A minibinder against uridine kinase

The target is uridine kinase from Eubacteriales.

Target sequence: MISQILQAIRSLPQDHPAVVAIDGRCASGKTTLAARLKQELHCPVFPLDDFFLRPEQRTPQRLAQPGGNVDYERFAQEVLLPWREGKPFFYRPYNCHTQAFDPAVWVSPGTLAIAEGSYSCHPAFWEQADLHLFLTVDPTVQQQRILARNGPEGWKVFQSKWIPLEERYFTAFSIPQRCELCFDTTNFSFK

Starting binder sequence: MSRERLSFEGVQLYVRDASGNERRQPIPPSQREAVRERRRELAAAYRDDPDMQAFLRAVRREVFG

Structure prediction before any mutation:
């Protein structure tokens, strides 16, 4: 997996700042993969988890859209577009638990960045990524990993809310079918 | 959770280098003009966004005193 991804990254055009998008199912190991690639490539990781909608943005019309629970406009505007311009910039991570922005991040320009999280391949900014990865996991193993990480009450929220939202997005935009590289992590061990 | 909608109390800027390492540290002097330019761009683009305007004032205070 890692060596195939590194080979694909080395083949990317070098005439602009590159972006690799890591999309996939929750508990498929996206964060672990991104952390490993960050270590190997010395590149920033921009997590989609910092870009959920703020309360005033959560209209019924917006939430009915596939992927509509993500502030994909703000991710494009604050992160991907400035990164692609090769200029330093800042972005505002939104914390949905405190319902406030965390401290802002000032980012130096570079040659490669990773966008990581479910919805990282959203059509609104698909063209801003040079490589699209999709991680999947068997539903039974997904449940086991979420139970171990988030407990039974957390699993109930994932099962009833977060997983169905993700699956609607994946289906509506054919995300797994469009990504250039797809990996099943069911048999992977994450330490 | 908190009833706060958007809070900019105590804006703290983290520096992320080209290798992706994050640290909470002052903006280097070599970056101050770039911060000034980006702040101007956002102030114009988000003229009618009070939360962005409040954030940009906090960045000004944090970086330029």
């Amino acid at each position: 997996m890692i060596s195939q991804i590194l080979q694909a990254i080395r083949s990317l055009p070098q005439d602009h700042p590159a972006v690799v998008a890591i999309d996939g199912r929750c508990a498929s190991g996206k964060t672990t993969l991104a952390a490993r690639l960050k270590q190997e490539l010395h590149c920033p990781v921009f997590p989609l988890d910092d870009f959920f909608l703020r309360p005033e943005q959560r209209t019924p019309q917006r939430l009915a859209q596939p992927g509509g629970n993500v502030d994909y406009e703000r991710f494009a505007q604050e992160v991907l577009l400035p990164w692609r311009e090769g200029k330093p910039f800042f972005y505002r991570p939104y914390n949905c638990h405190t319902q406030a922005f965390d401290p802002a991040v000032w980012v130096s320009p570079g040659t490669l960045a990773i966008a990581e999280g479910s919805y990282s391949c959203h059509p609104a900014f698909w063209e801003q990524a040079d490589l699209h990865l999709f991680l999947t996991v068997d539903p039974t193993v997904q449940q086991q990993r979420i139970l171990a990480r988030n407990g039974p009450e957390g699993w109930k929220v994932f099962q009833s809310k977060w997983i169905p939202l993700e699956e609607r997005y994946f289906t509506a935009f054919s995300i797994p079918q469009r990504c250039e590289l797809c990996f099943d992590t069911t048999n992977f061990s994450f330490k | 959770m908190s009833r706060e909608r958007l809070s900019f109390e105590g804006v703290q800027l983290y520096v992320r280098d080209a290798s992706g390492n994050e640290r909470r540290q002052p903006i280097p002097p070599s970056q101050r003009e770039a911060v000034r330019e980006r702040r101007r761009e956002l102030a114009a683009a988000y003229r009618d966004d009070p939360d962005m305007q409040a954030f940009l004032r906090a960045v000004r205070r944090e970086v330029f005193g």

All structures here are generated by a model, and all binding effects are predicted from them rather than measured.

The first design makes two swaps in the binder, R16N and S19I, and the call is that predicted binding is down. In the starting binder, Arg16 lies in the first strand, resting against the target's Phe46, Tyr91, Val105 and Val107 and hydrogen bonding to Tyr91 and the Val45 backbone. Ser19, in the following loop, meets target His42 and Cys43. The variant yields no reliable pose, so the loss cannot be assigned to either swap. The starting binder remains the current lead.

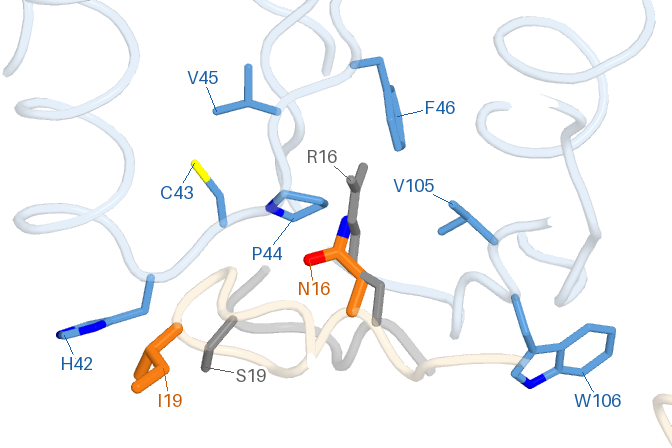
R16N and S19I, with old side chains in gray, new ones in orange, and target His42, Cys43, Pro44, Val45, Phe46, Val105 and Trp106 in blue. Dashes in these pictures mark polar contacts in a single prediction; the text goes by what most predictions agree on, which may be fewer bonds.

The sequence containing M1T and R16M is predicted to bind much more tightly, and becomes the current lead. Thr1 gives up the contact of Met1 with target Thr98. Met16 loses the arginine's side-chain hydrogen bonds, but still lies against target Phe46, Val105 and Val107 and pairs its backbone with Trp106 and Ser108. Binder Ser19 gains a backbone hydrogen bond to target Lys38. Methionine plausibly suits this nonpolar patch by covering it without burying a charge, although neither swap is tested alone.

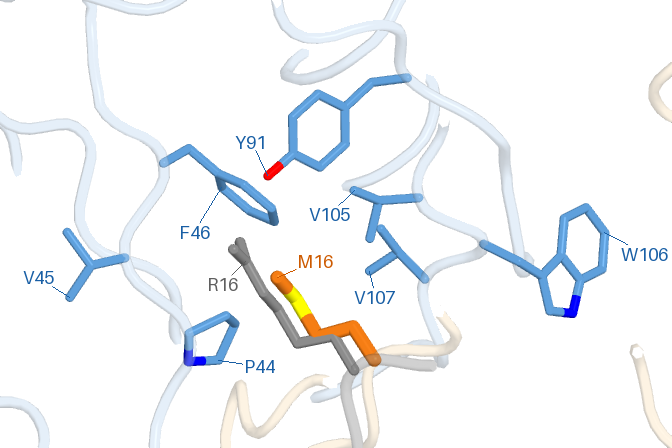
R16M among target Pro44, Val45, Phe46, Tyr91, Val105, Trp106 and Val107.

On the matter of Y46F, predicted binding suffers, and the swap is dropped. Binder residue 46, in the loop after the second helix, leans on target Gln77 with or without its hydroxyl, and binder Glu41 even gains a salt bridge to target Lys87. These contacts do not explain the loss.

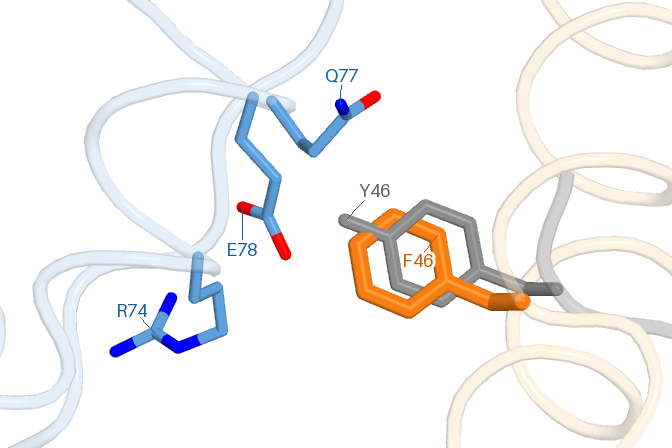
Y46F beside target Arg74, Gln77 and Glu78.

The Q12V variant is expected to bind more tightly than the current lead, and takes its place. Gln12, in the binder loop before the first strand, touches target Pro103 and forms a backbone hydrogen bond with Ala104. Val12 instead settles against target Phe90 and Ala104. A compact hydrophobic side chain probably matches that ring and methyl group better than a polar amide does.

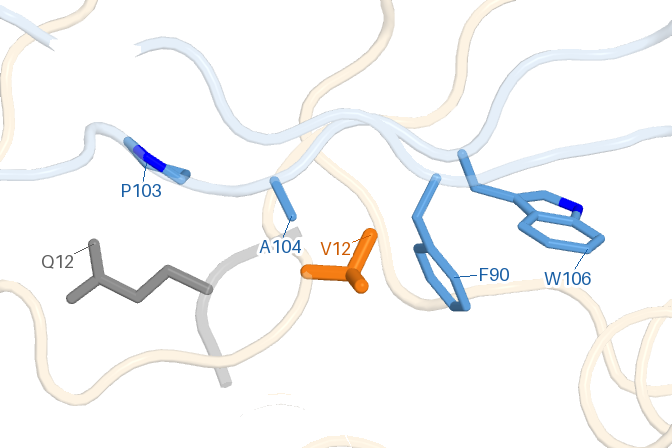
Q12V with target Phe90, Pro103, Ala104 and Trp106.

Under N21D, P29R and S30D, computed affinity goes up, and all three are carried forward. In the binder's second strand, Asn21 only grazes target Lys38, whereas Asp21 forms a salt bridge with it. Binder positions 29 and 30, in the second helix, have no lasting target contact before or after. The new charge pair is a plausible contributor, but its effect cannot be separated from those of the helix swaps.

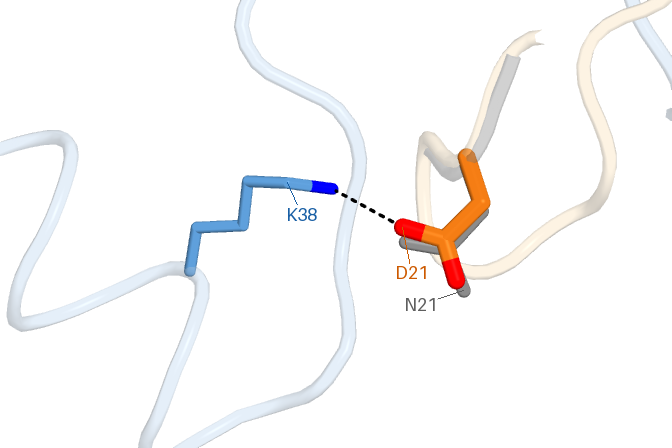
N21D beside target Lys38.

For S19G, R39Y and L42F, the call is that predicted binding is sharply down, and the current lead stands. Binder Ser19 has a backbone hydrogen bond to target Lys38 and rests on His42, while Gly19 merely brushes that area. In the second helix, Tyr39 loses the arginine's faint contact with target Phe90, and Phe42 meets that ring more fully than leucine does. Binder Ile27 also parts from target Trp106, and binder Arg38 from the backbone of target Gln77. Glycine may loosen the loop, or the new rings may displace the helix.

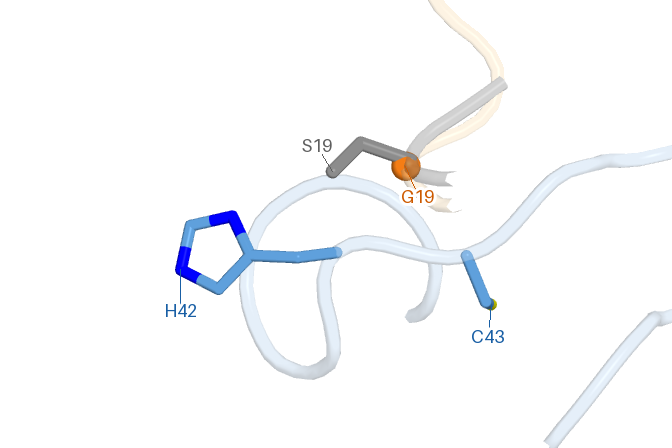
S19G with target His42 and Cys43.

The sequence containing L13V is predicted to bind far more loosely and is set aside. Just before the binder's first strand, Leu13 sits against target Ala104, but Val13 only skims Phe90, Ala104 and Trp106. A shorter side chain that branches next to the backbone seems to fit poorly here, even though valine is favored one position earlier.

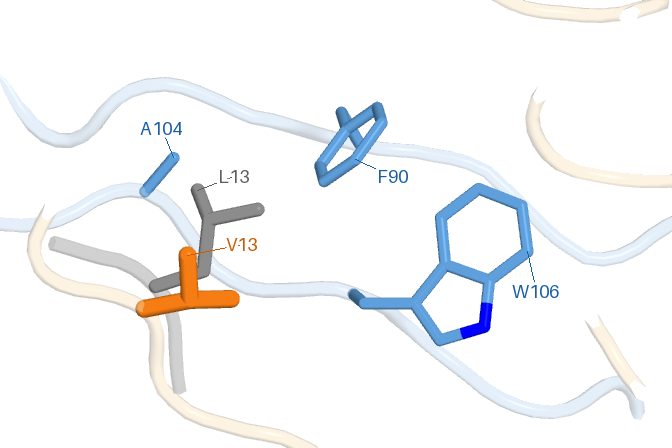
L13V near target Phe90, Ala104 and Trp106.

As for L6Q, modelled binding improves, and this design becomes the current lead. Position 6 is in the binder's first helix, and neither leucine nor glutamine keeps a contact with the target. A polar side chain may be more comfortable there, but the contacts offer no explanation.

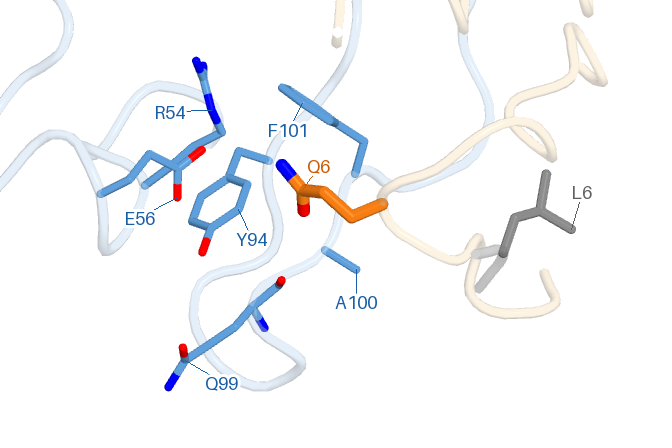
L6Q, with the old binder laid onto the new pose, and target Arg54, Glu56, Tyr94, Gln99, Ala100 and Phe101.

The variant with V11G, E37R and E41D is expected to bind much less tightly than the current lead, and is not kept. In the binder loop, Gly11 loses the backbone hydrogen bond from Val11 to target Ala104. Binder Val12 takes up such a bond but surrenders its packing against target Phe90 and Ala104. In the second helix, Glu37 lightly touches target Lys87 and Glu41 forms a salt bridge with it, and neither replacement holds a contact. Arginine has the same charge as that lysine and aspartate may be too short to reach it, so the loop, the helix or both could be responsible.

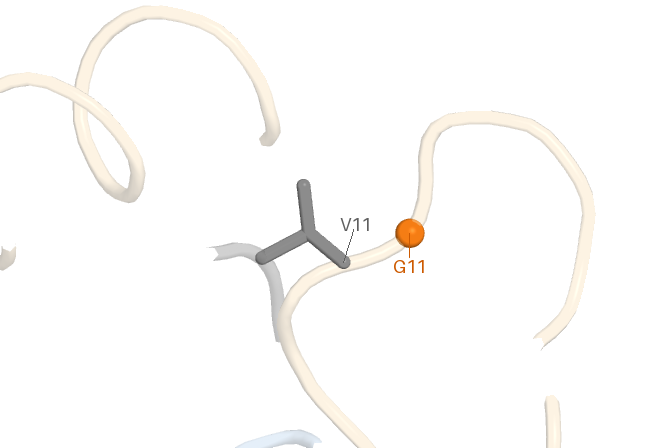
V11G, with the old binder laid onto the new pose and no target residue close enough to draw.

Under I27L, predicted affinity goes down steeply, so isoleucine stays. Both isomers, in the loop before the binder's second helix, lie against target Trp106. The differences appear elsewhere: binder Val11 loses its backbone bond to target Ala104, and binder Leu13 replaces Val12 against target Phe90 and Ala104. Moving a single branch point appears to be enough to rearrange another loop on the same target surface.

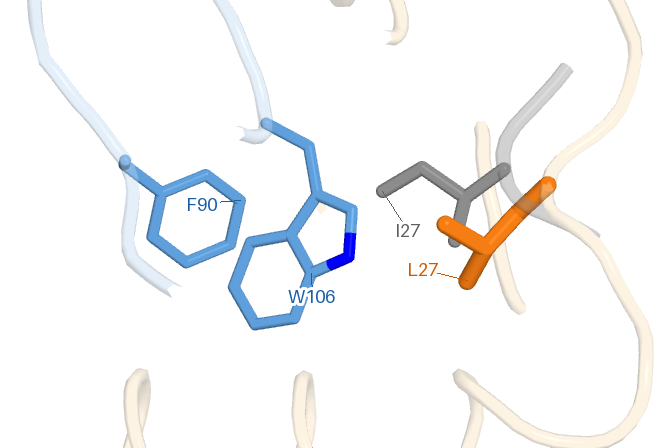
I27L with target Phe90 and Trp106.

The call for A18E is that computed binding is down by a wide margin, and the swap is discarded. In the loop between the binder's strands, either residue makes only glancing contact with target His42, Cys43, Pro44, Ser108 and Pro109. Yet binder Val11 again loses its backbone bond, and Leu13 again takes over the packing of Val12. A larger, charged side chain may nudge the hairpin, though the local contacts do not account for so large a loss.

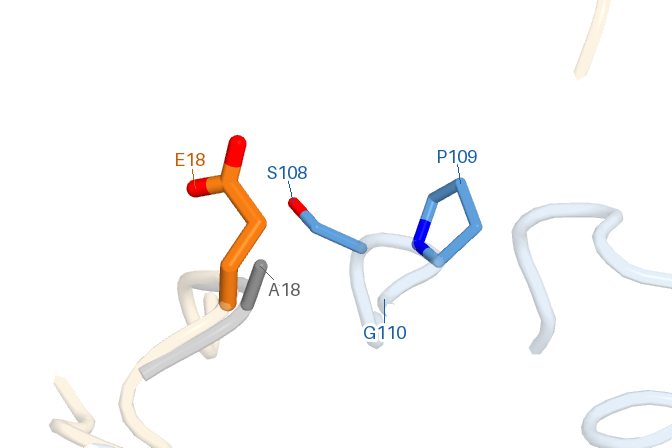
A18E near target Ser108, Pro109 and Gly110.

The sequence containing F55Y is predicted to bind much more loosely, leaving the current lead unchanged. Phe55, in the binder's third helix, nestles among target Phe90, Arg92 and Ala104. No dependable pose emerges with tyrosine, so its contacts are unknown. The site may lack either room or a hydrogen-bond partner for the added hydroxyl.

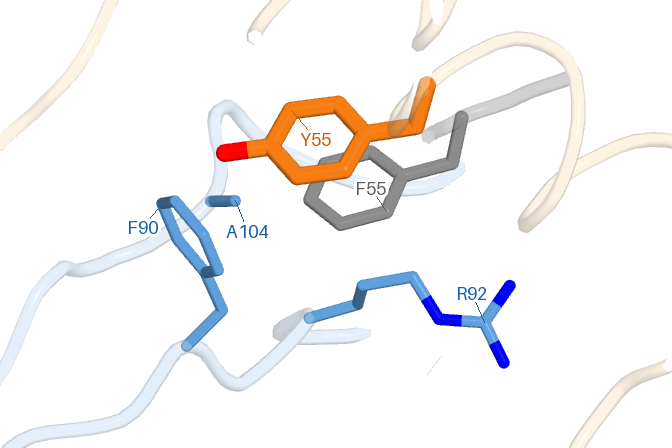
F55Y among target Phe90, Arg92 and Ala104.

On the matter of Y46F, now tried in the current lead, predicted binding improves and the swap is kept. Binder Tyr46 contacts target Gln77, while Phe46 spreads across Arg74, Gln77 and Glu78, perhaps against the hydrocarbon parts of their side chains. Binder Glu22 also gains contact with target Val105. The same swap was unfavorable before Q12V, N21D, P29R, S30D and L6Q were in place, which suggests that its value depends on how the rest of the binder positions the ring.

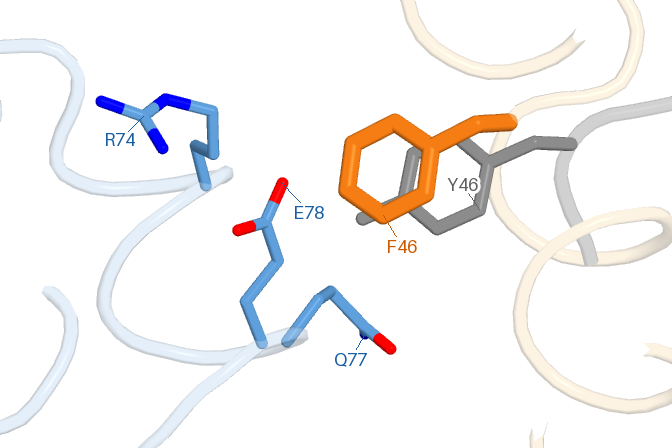
Y46F in the later design, with target Arg74, Gln77 and Glu78.

The L13I variant is expected to bind less tightly than the current lead and is dropped. Binder Leu13 now touches target Pro103 and shares a backbone hydrogen bond with Ala104, whereas Ile13 turns to Phe90. Binder Val12 inherits the leucine's contacts at the cost of its own, and Val11 loses its backbone bond. The loop seems to slip by a residue, and as with valine, branching near the backbone at position 13 may be the cause.

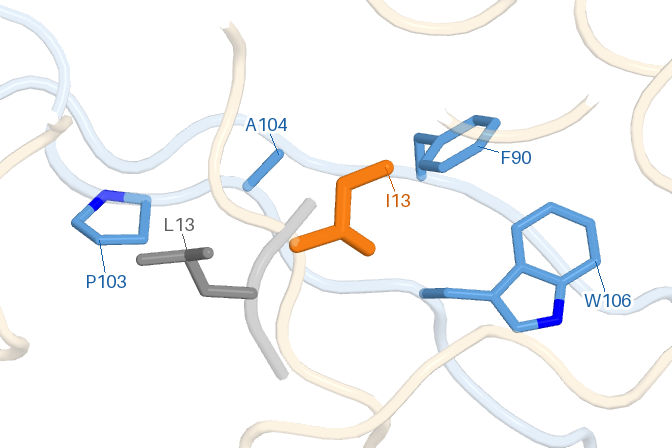
L13I with target Phe90, Pro103, Ala104 and Trp106.

Under S19M, modelled affinity falls a long way, and serine is retained. Binder Ser19 rests on target His42 and makes backbone hydrogen bonds to Lys38 and Cys43, while Met19 holds no stable contact. The pose shifts, binder Tyr14 loses its backbone bond to target Ala104, and binder Met16 leaves target Phe46. Designs with isoleucine or glycine here also lose, though alongside other swaps, so this turn may need a residue that is small without being as flexible as glycine.

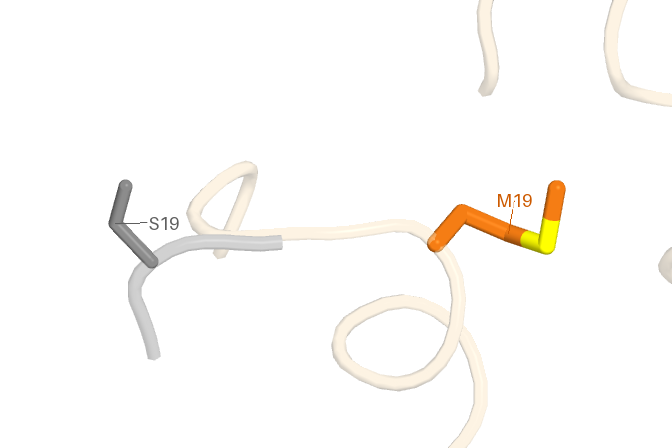
S19M, with the old binder laid onto the new pose and no target residue near enough to be shown.

For Y14A, the call is that predicted binding is down, and the current lead stands. Tyr14, in the binder's first strand, covers target Pro103 and Val105 and pairs its backbone with Ala104 and Trp106. Ala14 keeps only the Val105 contact and the Trp106 bond. The ring probably supplies nonpolar surface and helps seat the strand.

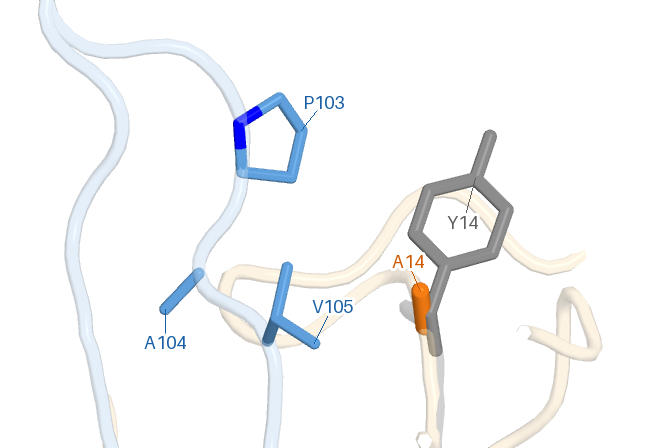
Y14A beside target Pro103, Ala104 and Val105.

The sequence containing V15I, G20S and R39K is predicted to bind far more loosely and is not adopted. In the current lead, Val15 in the first strand grazes target Val105 and Trp106, Gly20 in the second makes a backbone hydrogen bond to target Lys38, and Arg39 in the second helix brushes target Phe90. The variant cannot be placed with confidence. The hairpin may need the backbone freedom of glycine, but no single swap can be blamed.

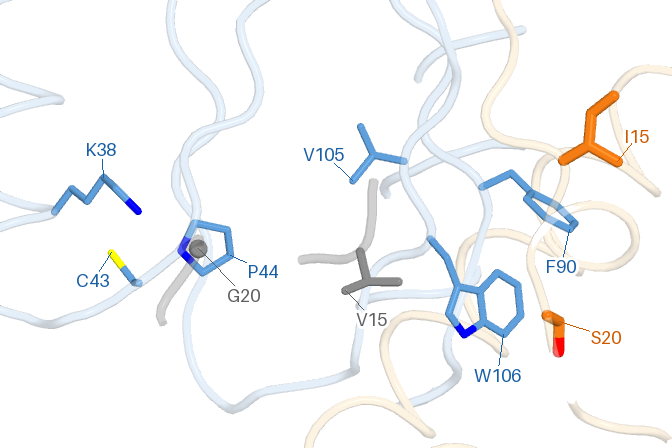
V15I and G20S, with the variant laid onto the earlier design's pose, and target Lys38, Cys43, Pro44, Phe90, Val105 and Trp106.

The best design overall carries M1T, L6Q, Q12V, R16M, N21D, P29R, S30D and Y46F. It is predicted to bind far more tightly than the starting binder, and its interface is modelled with confidence.

Final binder sequence: TSRERQSFEGVVLYVMDASGDERRQPIPRDQREAVRERRRELAAAFRDDPDMQAFLRAVRREVFG

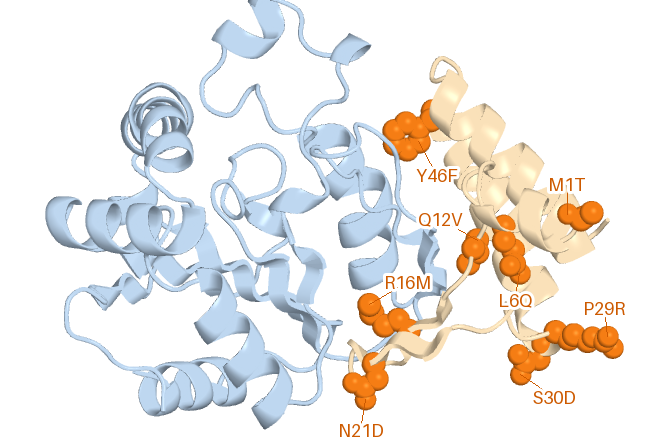
The whole final complex, with the target in pale blue, the binder in pale orange, and side chains that differ from the start as orange spheres.

The predictions favor a binder that pairs a strand with the target backbone from Ala104 to Ser108 and covers the neighboring nonpolar surface. That means a compact hydrophobic residue at binder position 12, leucine at 13, a ring at 14 and a flexible, uncharged side chain such as methionine at 16. Binder Ile27, Val35, Arg38, Phe55 and Val59 cover the patch formed by target Phe90 and Trp106. Around the edge, the favored design sets acidic side chains against target bases: Asp21 with Lys38, Glu37 and Glu41 with Lys87, and Asp49 and Asp51 with Arg54. Phenylalanine at binder position 46 is favored only in the later sequence.

The predictions disfavor valine or isoleucine at binder position 13, alanine at 14, glutamate at 18, leucine at 27 and a hydroxyl on Phe55, and every design that replaces Ser19 or Gly20 fares worse. Even conservative swaps call for caution, since several predicted losses come with binder Val11 and Val12 slipping from their places on target Ala104 and Phe90.